# Side-chain replacements in a nanobody against ribosome-binding factor A

The target was ribosome-binding factor A from the Terrabacteria group.

Target sequence: MKPKQAEIAVARTLTAAIAELKDPRVPLIVTVERVQISPDLTQAKVFVSSLGEVAPLLEALQHARGHLQREVARALNLRRTPVLEFLEAGQSPFA

Starting nanobody, numbered sequentially along the chain: EVQLVESGGGTVQPGGSLRLSCEVSGTFISILALGWDRQAPGKQRELVATIDSDDNTNYADSVKGRFAISRDKDKNTVYLEMNNLKPEDTAVYYCDVFYRDLRTGAYRISWGQGTQVTVSS

Predicted structure:
Amino acid sequence: MKPKQAEIAVARTLTAAIAELKDPRVPLIVTVERVQISPDLTQAKVFVSSLGEVAPLLEALQHARGHLQREVARALNLRRTPVLEFLEAGQSPFA
Amino acid sequence: EVQLVESGGGTVQPGGSLRLSCEVSGTFISILALGWDRQAPGKQRELVATIDSDDNTNYADSVKGRFAISRDKDKNTVYLEMNNLKPEDTAVYYCDVFYRDLRTGAYRISWGQGTQVTVSS
């Protein structure tokens, strides 16, 4: 699987899975802005934003990390679960 | 907004075939991938197949060799050809669109209302 293809698949999976989380710290509108996946598909940085405060969102995503990692591994049919790191998207999305 | 219109579900005997279709429409979107998910009673929704904008496909292990996803770029339509159907394929099938909202830059996913597929003797 090519890295770009994997990034799209990870972004799709996370967009769907985050929308279904029940944690009250997850705001109604959460945006997955960007996904950067390592060439060997073992690590992924996930940049998120929301209309509300990002810190509670990041805490909720970290709490759900095991679940989200399992969803990604299942969707990409990977032998190992990629490690997800959740980050705030920042002010300059083009850097 | 994004709209998805599914068709082609129904009841067939084991070994039979069905072809699902889904028309996707919307403004200010850039479609990144189209797909099919399914949910059987009492089970979690599972991804069945995806096709991206470069026509790369991916399939669940349970359907490889039996199902084929394809699309018509001119109509924004995605298809699922299901062959050699088995009782365990019985589920509600949902098409999905994964896209970038061009006004916000955000990744978004939308699902249709679903079409029932039943495989029984």

All structures and changes in binding described here came from computation, not from experiment.

## 1. Tyr107→Glu

Tyr107, in the nanobody's CDR3, lay against target Ala11 and Val32 and shared a backbone hydrogen bond with Val32. With glutamate in its place, predicted affinity decreased sharply, and the starting design remained the baseline. No reliable binding mode emerged, possibly because a negative charge was unwelcome near target Glu33.

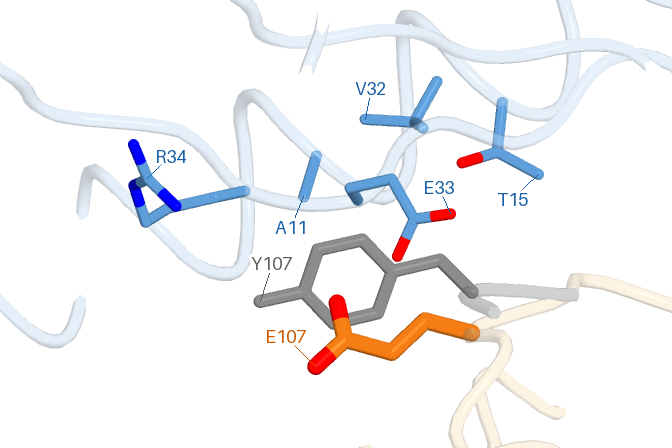
Tyr107→Glu laid onto the baseline pose near Ala11, Val32 and Glu33, with the old side chain gray, the new one orange and target residues blue. Only one of the repeated predictions is pictured each time, with dashes for its possible hydrogen bonds; the description keeps to bonds found in a majority of the models.

## 2. Asp96→Thr

Asp96 of CDR3 formed a salt bridge with Arg12 on a target helix. Its replacement by threonine was predicted to be neutral and was not retained. Thr96 hydrogen-bonded to Arg12, and nanobody Thr50 gained contact with the same arginine, which may have offset the lost charge pair.

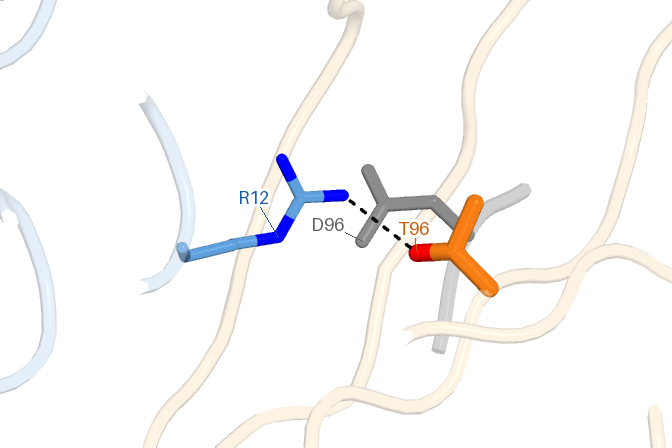
Asp96→Thr beside target Arg12.

## 3. Phe98→Leu

Leucine replaced CDR3 Phe98, whose ring rested on the target's helical residues Ile8, Ala11, Arg12 and Thr15. The design ranked far lower than the baseline and was set aside. The nanobody could not be placed with confidence, suggesting that a smaller, branched hydrophobe could not stand in for the flat ring.

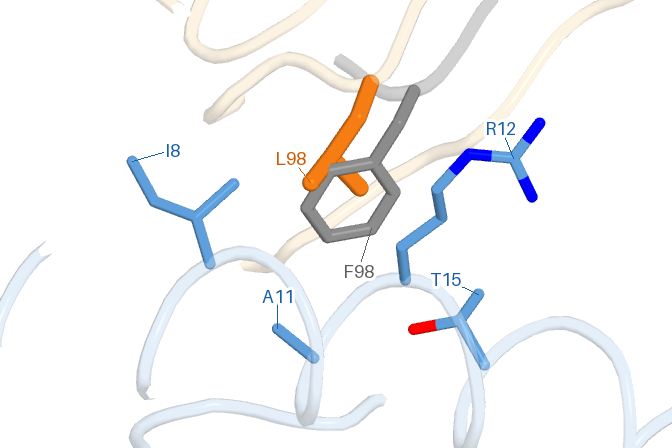
Phe98→Leu with target Ile8, Ala11, Arg12 and Thr15.

## 4. Arg108→Tyr

Arg108 of CDR3, which only grazed target Thr15, became tyrosine. Predicted affinity was much lower, so arginine stayed. The modelled complex was uncertain, and the marginal original contact did not explain so large a loss.

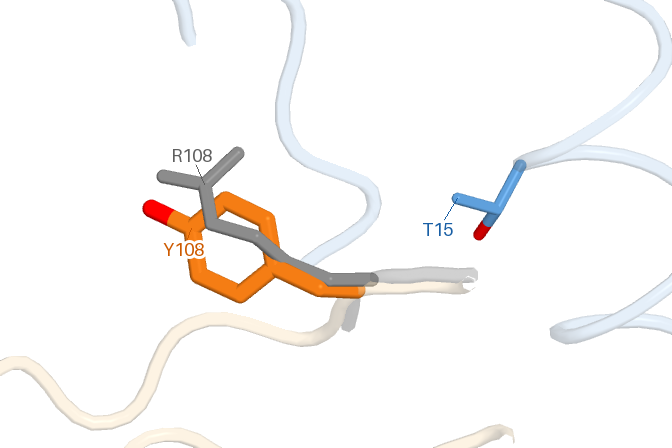
Arg108→Tyr near target Thr15.

## 5. Arg100→Pro

Proline took the place of Arg100, a CDR3 residue in faint contact with target Glu33. The design ranked about level with the baseline, which was kept. Pro100 had no persistent target contact, and the arginine side chain had probably contributed little in this setting.

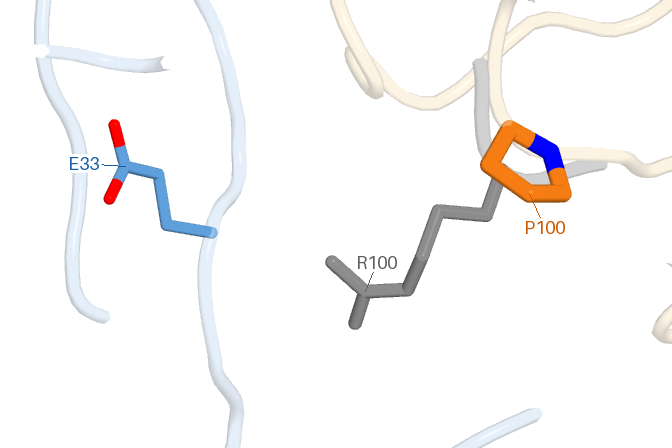
Arg100→Pro near target Glu33.

## 6. Phe98→Tyr

This replacement added a hydroxyl to the nanobody ring that covered target Ile8, Ala11, Arg12 and Thr15. It was predicted to be strongly deleterious and was dropped. No dependable pose was found. The site may have lacked room for the hydroxyl, or a hydrogen-bond partner to repay its removal from water.

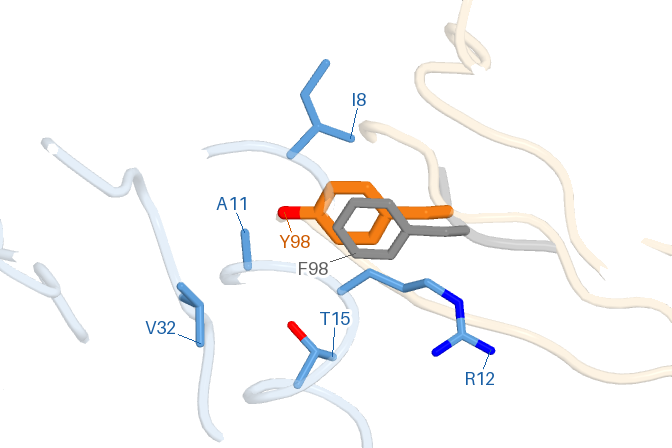
Phe98→Tyr among target Ile8, Ala11, Arg12, Thr15 and Val32.

## 7. Leu32→Phe, Phe98→Ile and Gly105→Ala

In the baseline, Leu32 of CDR1 brushed target Ile8, Phe98 sat on the target helix, and Gly105 of CDR3 skimmed target Glu33. The triple replacement was far inferior by the score and was not kept. Its binding mode was unresolved. Loss of the Phe98 ring was a plausible cause, although the replacements could not be judged separately.

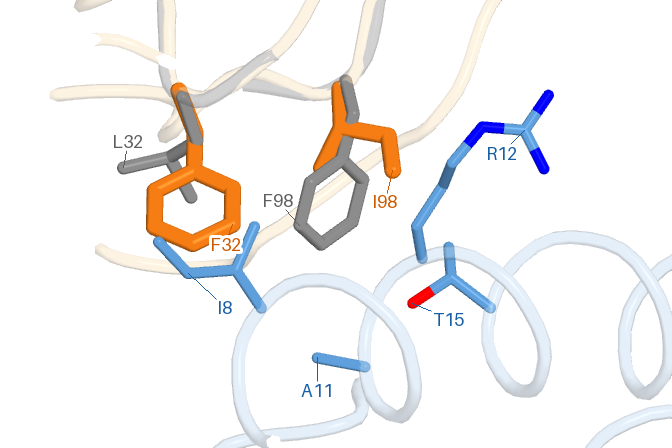
Phe98→Ile and Leu32→Phe laid onto the baseline pose, with target Ile8, Ala11, Arg12 and Thr15.

## 8. Asp54→Phe

Asp54, a CDR2 residue with no persistent target contact, became phenylalanine. Predicted affinity increased, and this design became the baseline. Phe54 lay against target Lys4 and Ile8. The ring probably extended nonpolar coverage along the helix, where isoleucine and the methylene groups of lysine offered a surface poorly suited to a carboxylate.

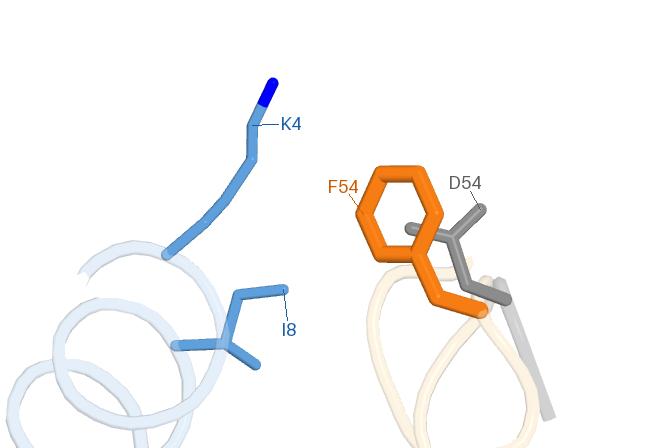
Asp54→Phe with target Lys4 and Ile8.

## 9. Phe54→Trp, Asn56→Thr and Phe98→Glu

All three nanobody residues met the target helix: Phe54 at Lys4 and Ile8, Asn56 at Gln5, and Phe98 around Ala11. Replacing them together lowered predicted affinity greatly, and the baseline stood. No credible complex was obtained. Burying a charge at position 98 would probably have been costly, but the other replacements may also have contributed.

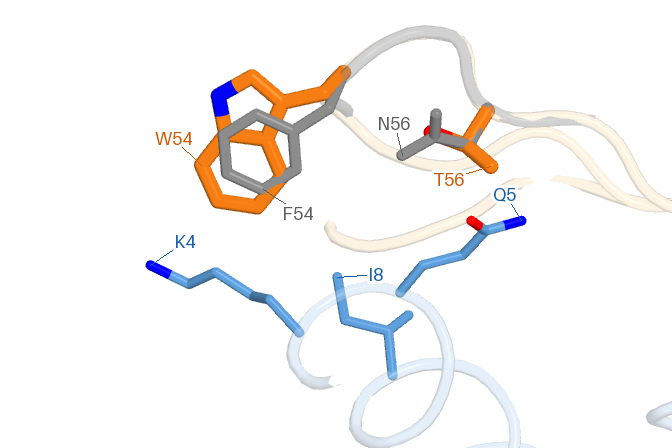
Phe54→Trp and Asn56→Thr laid onto the baseline pose, with target Lys4, Gln5 and Ile8.

## 10. Asn58→Tyr

Asn58 of CDR2 hydrogen-bonded to target Asn77 and to the backbone of target Ala75. The tyrosine design ranked lower and was not carried forward. Tyr58 leaned on Ala75 and bonded instead to the backbone of target Arg74. The compact amide seemed better matched to the spacing of polar groups at this junction of helix and loop.

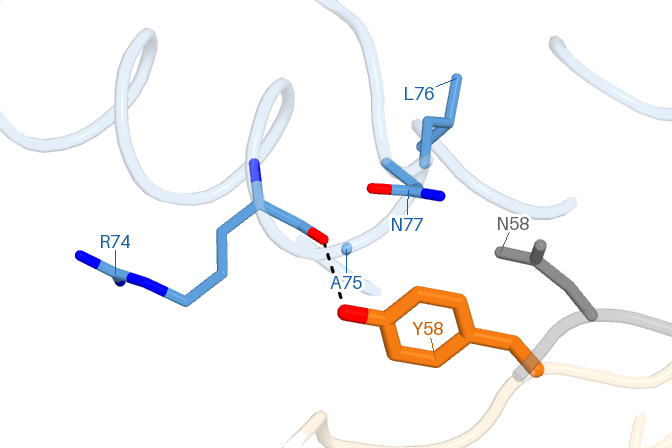
Asn58→Tyr with target Arg74, Ala75, Leu76 and Asn77.

## 11. Ala106→Gly

Ala106 of CDR3 rested against Thr31 on a target strand. Removing its methyl group was predicted to be beneficial, and Gly106 joined Phe54 in the baseline. Glycine touched target Thr31, Val32 and Glu33 only lightly, so its own contacts did not account for the gain. Its backbone freedom may have helped neighboring Tyr107 settle along the strand.

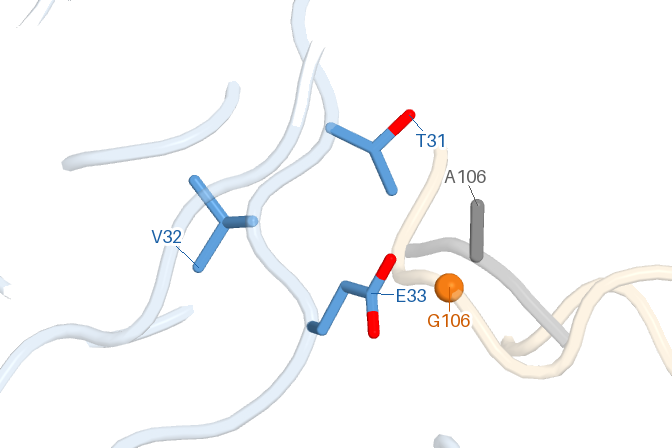
Ala106→Gly beside target Thr31, Val32 and Glu33.

## 12. Tyr107→Leu

Nanobody Tyr107 now contacted target Ala11, Val32, Glu33 and Arg34, with its backbone still bonded to that of Val32. Leucine left predicted affinity essentially unchanged and was not adopted. Leu107 preserved the hydrogen bond and lay against Val32 and Glu33, suggesting that backbone pairing mattered more here than aromaticity.

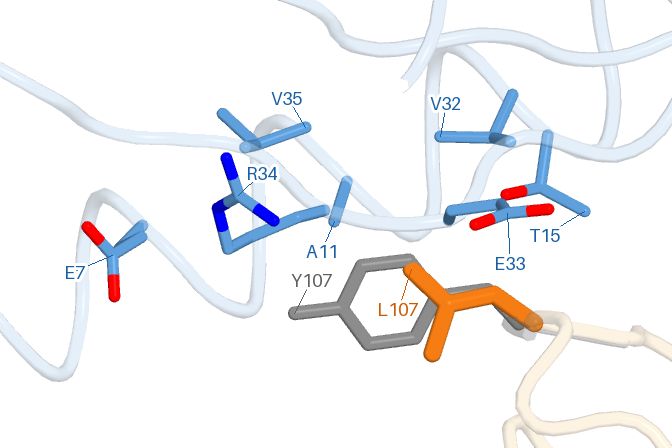
Tyr107→Leu with target residues including Ala11, Val32, Glu33 and Arg34.

## 13. Tyr107→Arg

Arginine replaced the same nanobody tyrosine, which spanned target Ala11 and the strand from Val32 to Arg34. The effect was predicted to be neutral, and tyrosine stayed. Arg107 formed a salt bridge with target Glu7 and hydrogen-bonded to the Val32 backbone. Elsewhere, nanobody Arg45 gained a salt bridge with target Glu20, while Phe54 lost contact with target Ile8. These changes may have cancelled out. Acidic surroundings could explain why arginine and leucine were tolerated when glutamate, tried on an earlier baseline, was not.

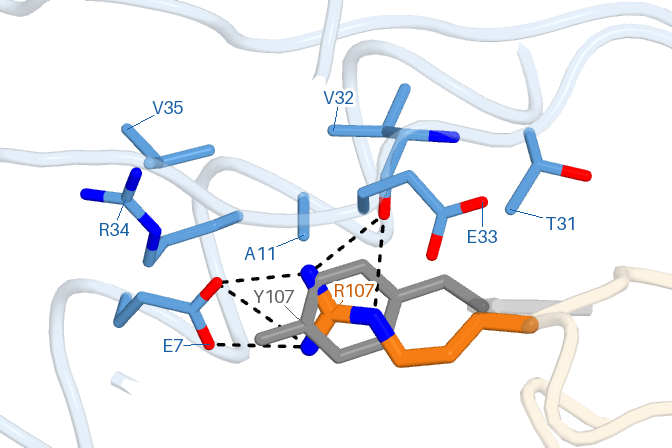
Tyr107→Arg with target residues including Glu7, Ala11, Val32 and Glu33.

## 14. Phe98→Asp

Aspartate was introduced where the nanobody's phenyl ring met target Ile8, Ala11, Arg12 and Thr15. Predicted affinity decreased steeply, leaving the baseline unchanged. No trustworthy pose resulted. Despite the nearby positive charge of Arg12, this patch apparently required a broad nonpolar partner.

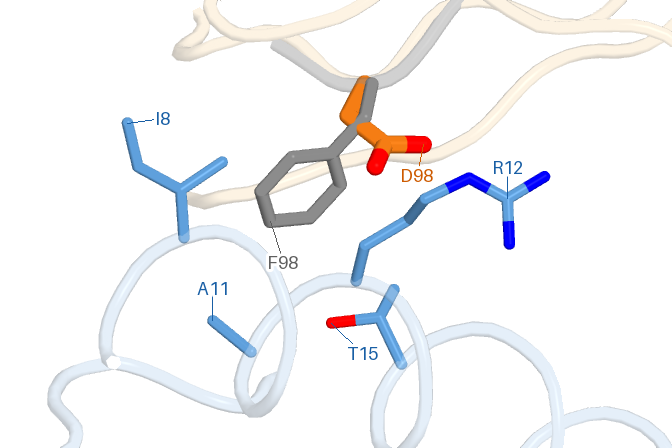
Phe98→Asp laid onto the baseline pose, with target Ile8, Ala11, Arg12 and Thr15.

## 15. Thr57→Leu, Tyr59→Phe and Arg108→Lys

Thr57 and Tyr59 of CDR2 had no lasting target contacts, and Arg108 of CDR3 just reached target Thr15. The combination was superior by the score, and all three replacements entered the baseline. Leu57, Phe59 and Lys108 made glancing contacts with target Gln5, Asn77 and Thr15, respectively. Such light contacts did not explain the gain, and no single replacement could be credited.

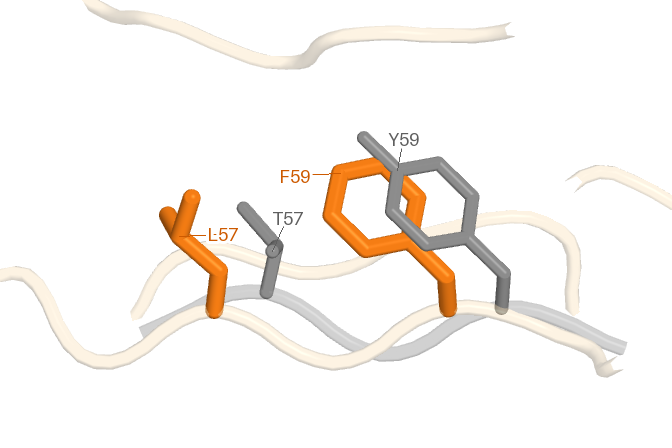
Thr57→Leu and Tyr59→Phe, with no target residue close enough to be drawn.

## 16. Leu57→Phe, Phe98→Tyr and Arg100→Asn

In the nanobody, Leu57 grazed target Gln5, Phe98 covered the target helix, and Arg100 now hydrogen-bonded to the backbone of target Glu33. With all three replaced, the design ranked much lower and was discarded. Its placement on the target was uncertain. Phe98→Tyr had caused a large predicted loss by itself in design 6 and may have sufficed here.

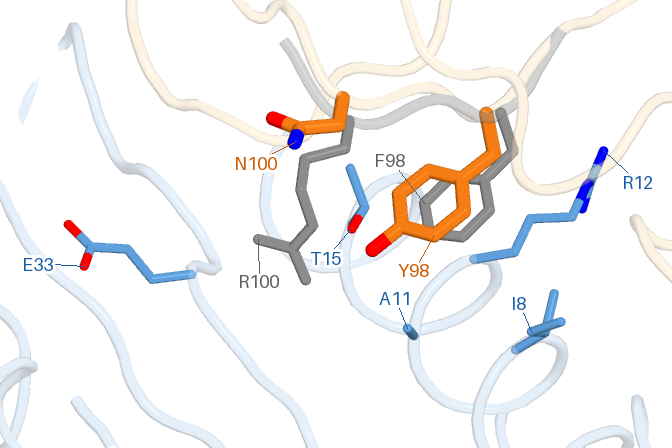
Phe98→Tyr and Arg100→Asn laid onto the baseline pose, with target Ile8, Ala11, Arg12, Thr15 and Glu33.

## 17. Phe98→Pro

Proline replaced nanobody Phe98 opposite target Ile8, Ala11, Arg12 and Thr15. The replacement was predicted to be highly deleterious, and phenylalanine was retained. No convincing complex emerged. Proline probably left the helical patch uncovered and, lacking a backbone NH, may also have distorted CDR3.

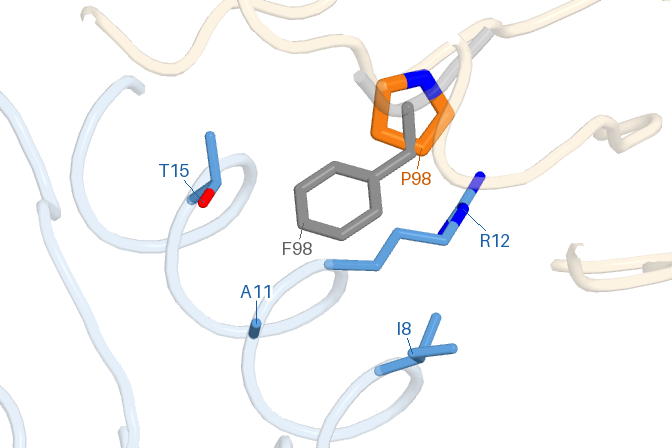
Phe98→Pro laid onto the baseline pose, with target Ile8, Ala11, Arg12 and Thr15.

## The best design and what the predictions favored

Design 15 was the best overall, carrying Asp54→Phe, Thr57→Leu, Tyr59→Phe, Ala106→Gly and Arg108→Lys. Its predicted affinity was far higher than that of the starting nanobody, and its interface was modelled with confidence.

Final sequence: EVQLVESGGGTVQPGGSLRLSCEVSGTFISILALGWDRQAPGKQRELVATIDSFDNLNFADSVKGRFAISRDKDKNTVYLEMNNLKPEDTAVYYCDVFYRDLRTGGYKISWGQGTQVTVSS

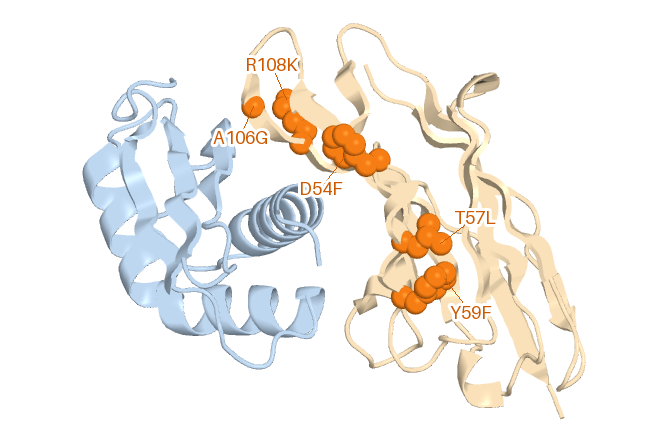
The whole final complex, with the target pale blue, the nanobody pale orange and side chains that differ from the start as orange spheres.

Above all, the predictions favored phenylalanine at nanobody position 98, against target Ile8, Ala11, Arg12 and Thr15. Nonpolar coverage continued along that helix, with Phe54 on target Lys4 and Ile8 at one end, and Ile109 and Trp111, neither of them varied, on target Ala16 at the other. Nanobody Asp37 and Asp96 paired with target Arg12, although a hydrogen-bonding threonine served about equally well at 96.

Along the target strand, the predictions favored glycine at nanobody position 106 and a hydrogen bond from position 107 to the Val32 backbone, with tyrosine, leucine or arginine all acceptable there. Near target Ala75, the small amide of nanobody Asn58 was preferred. Leu57, Phe59 and Lys108 were supported only as a set. The nanobody replacements to avoid, on these predictions, were glutamate at 107, tyrosine at 58 or 108, and every alternative tried for Phe98, even ones as conservative as leucine or tyrosine.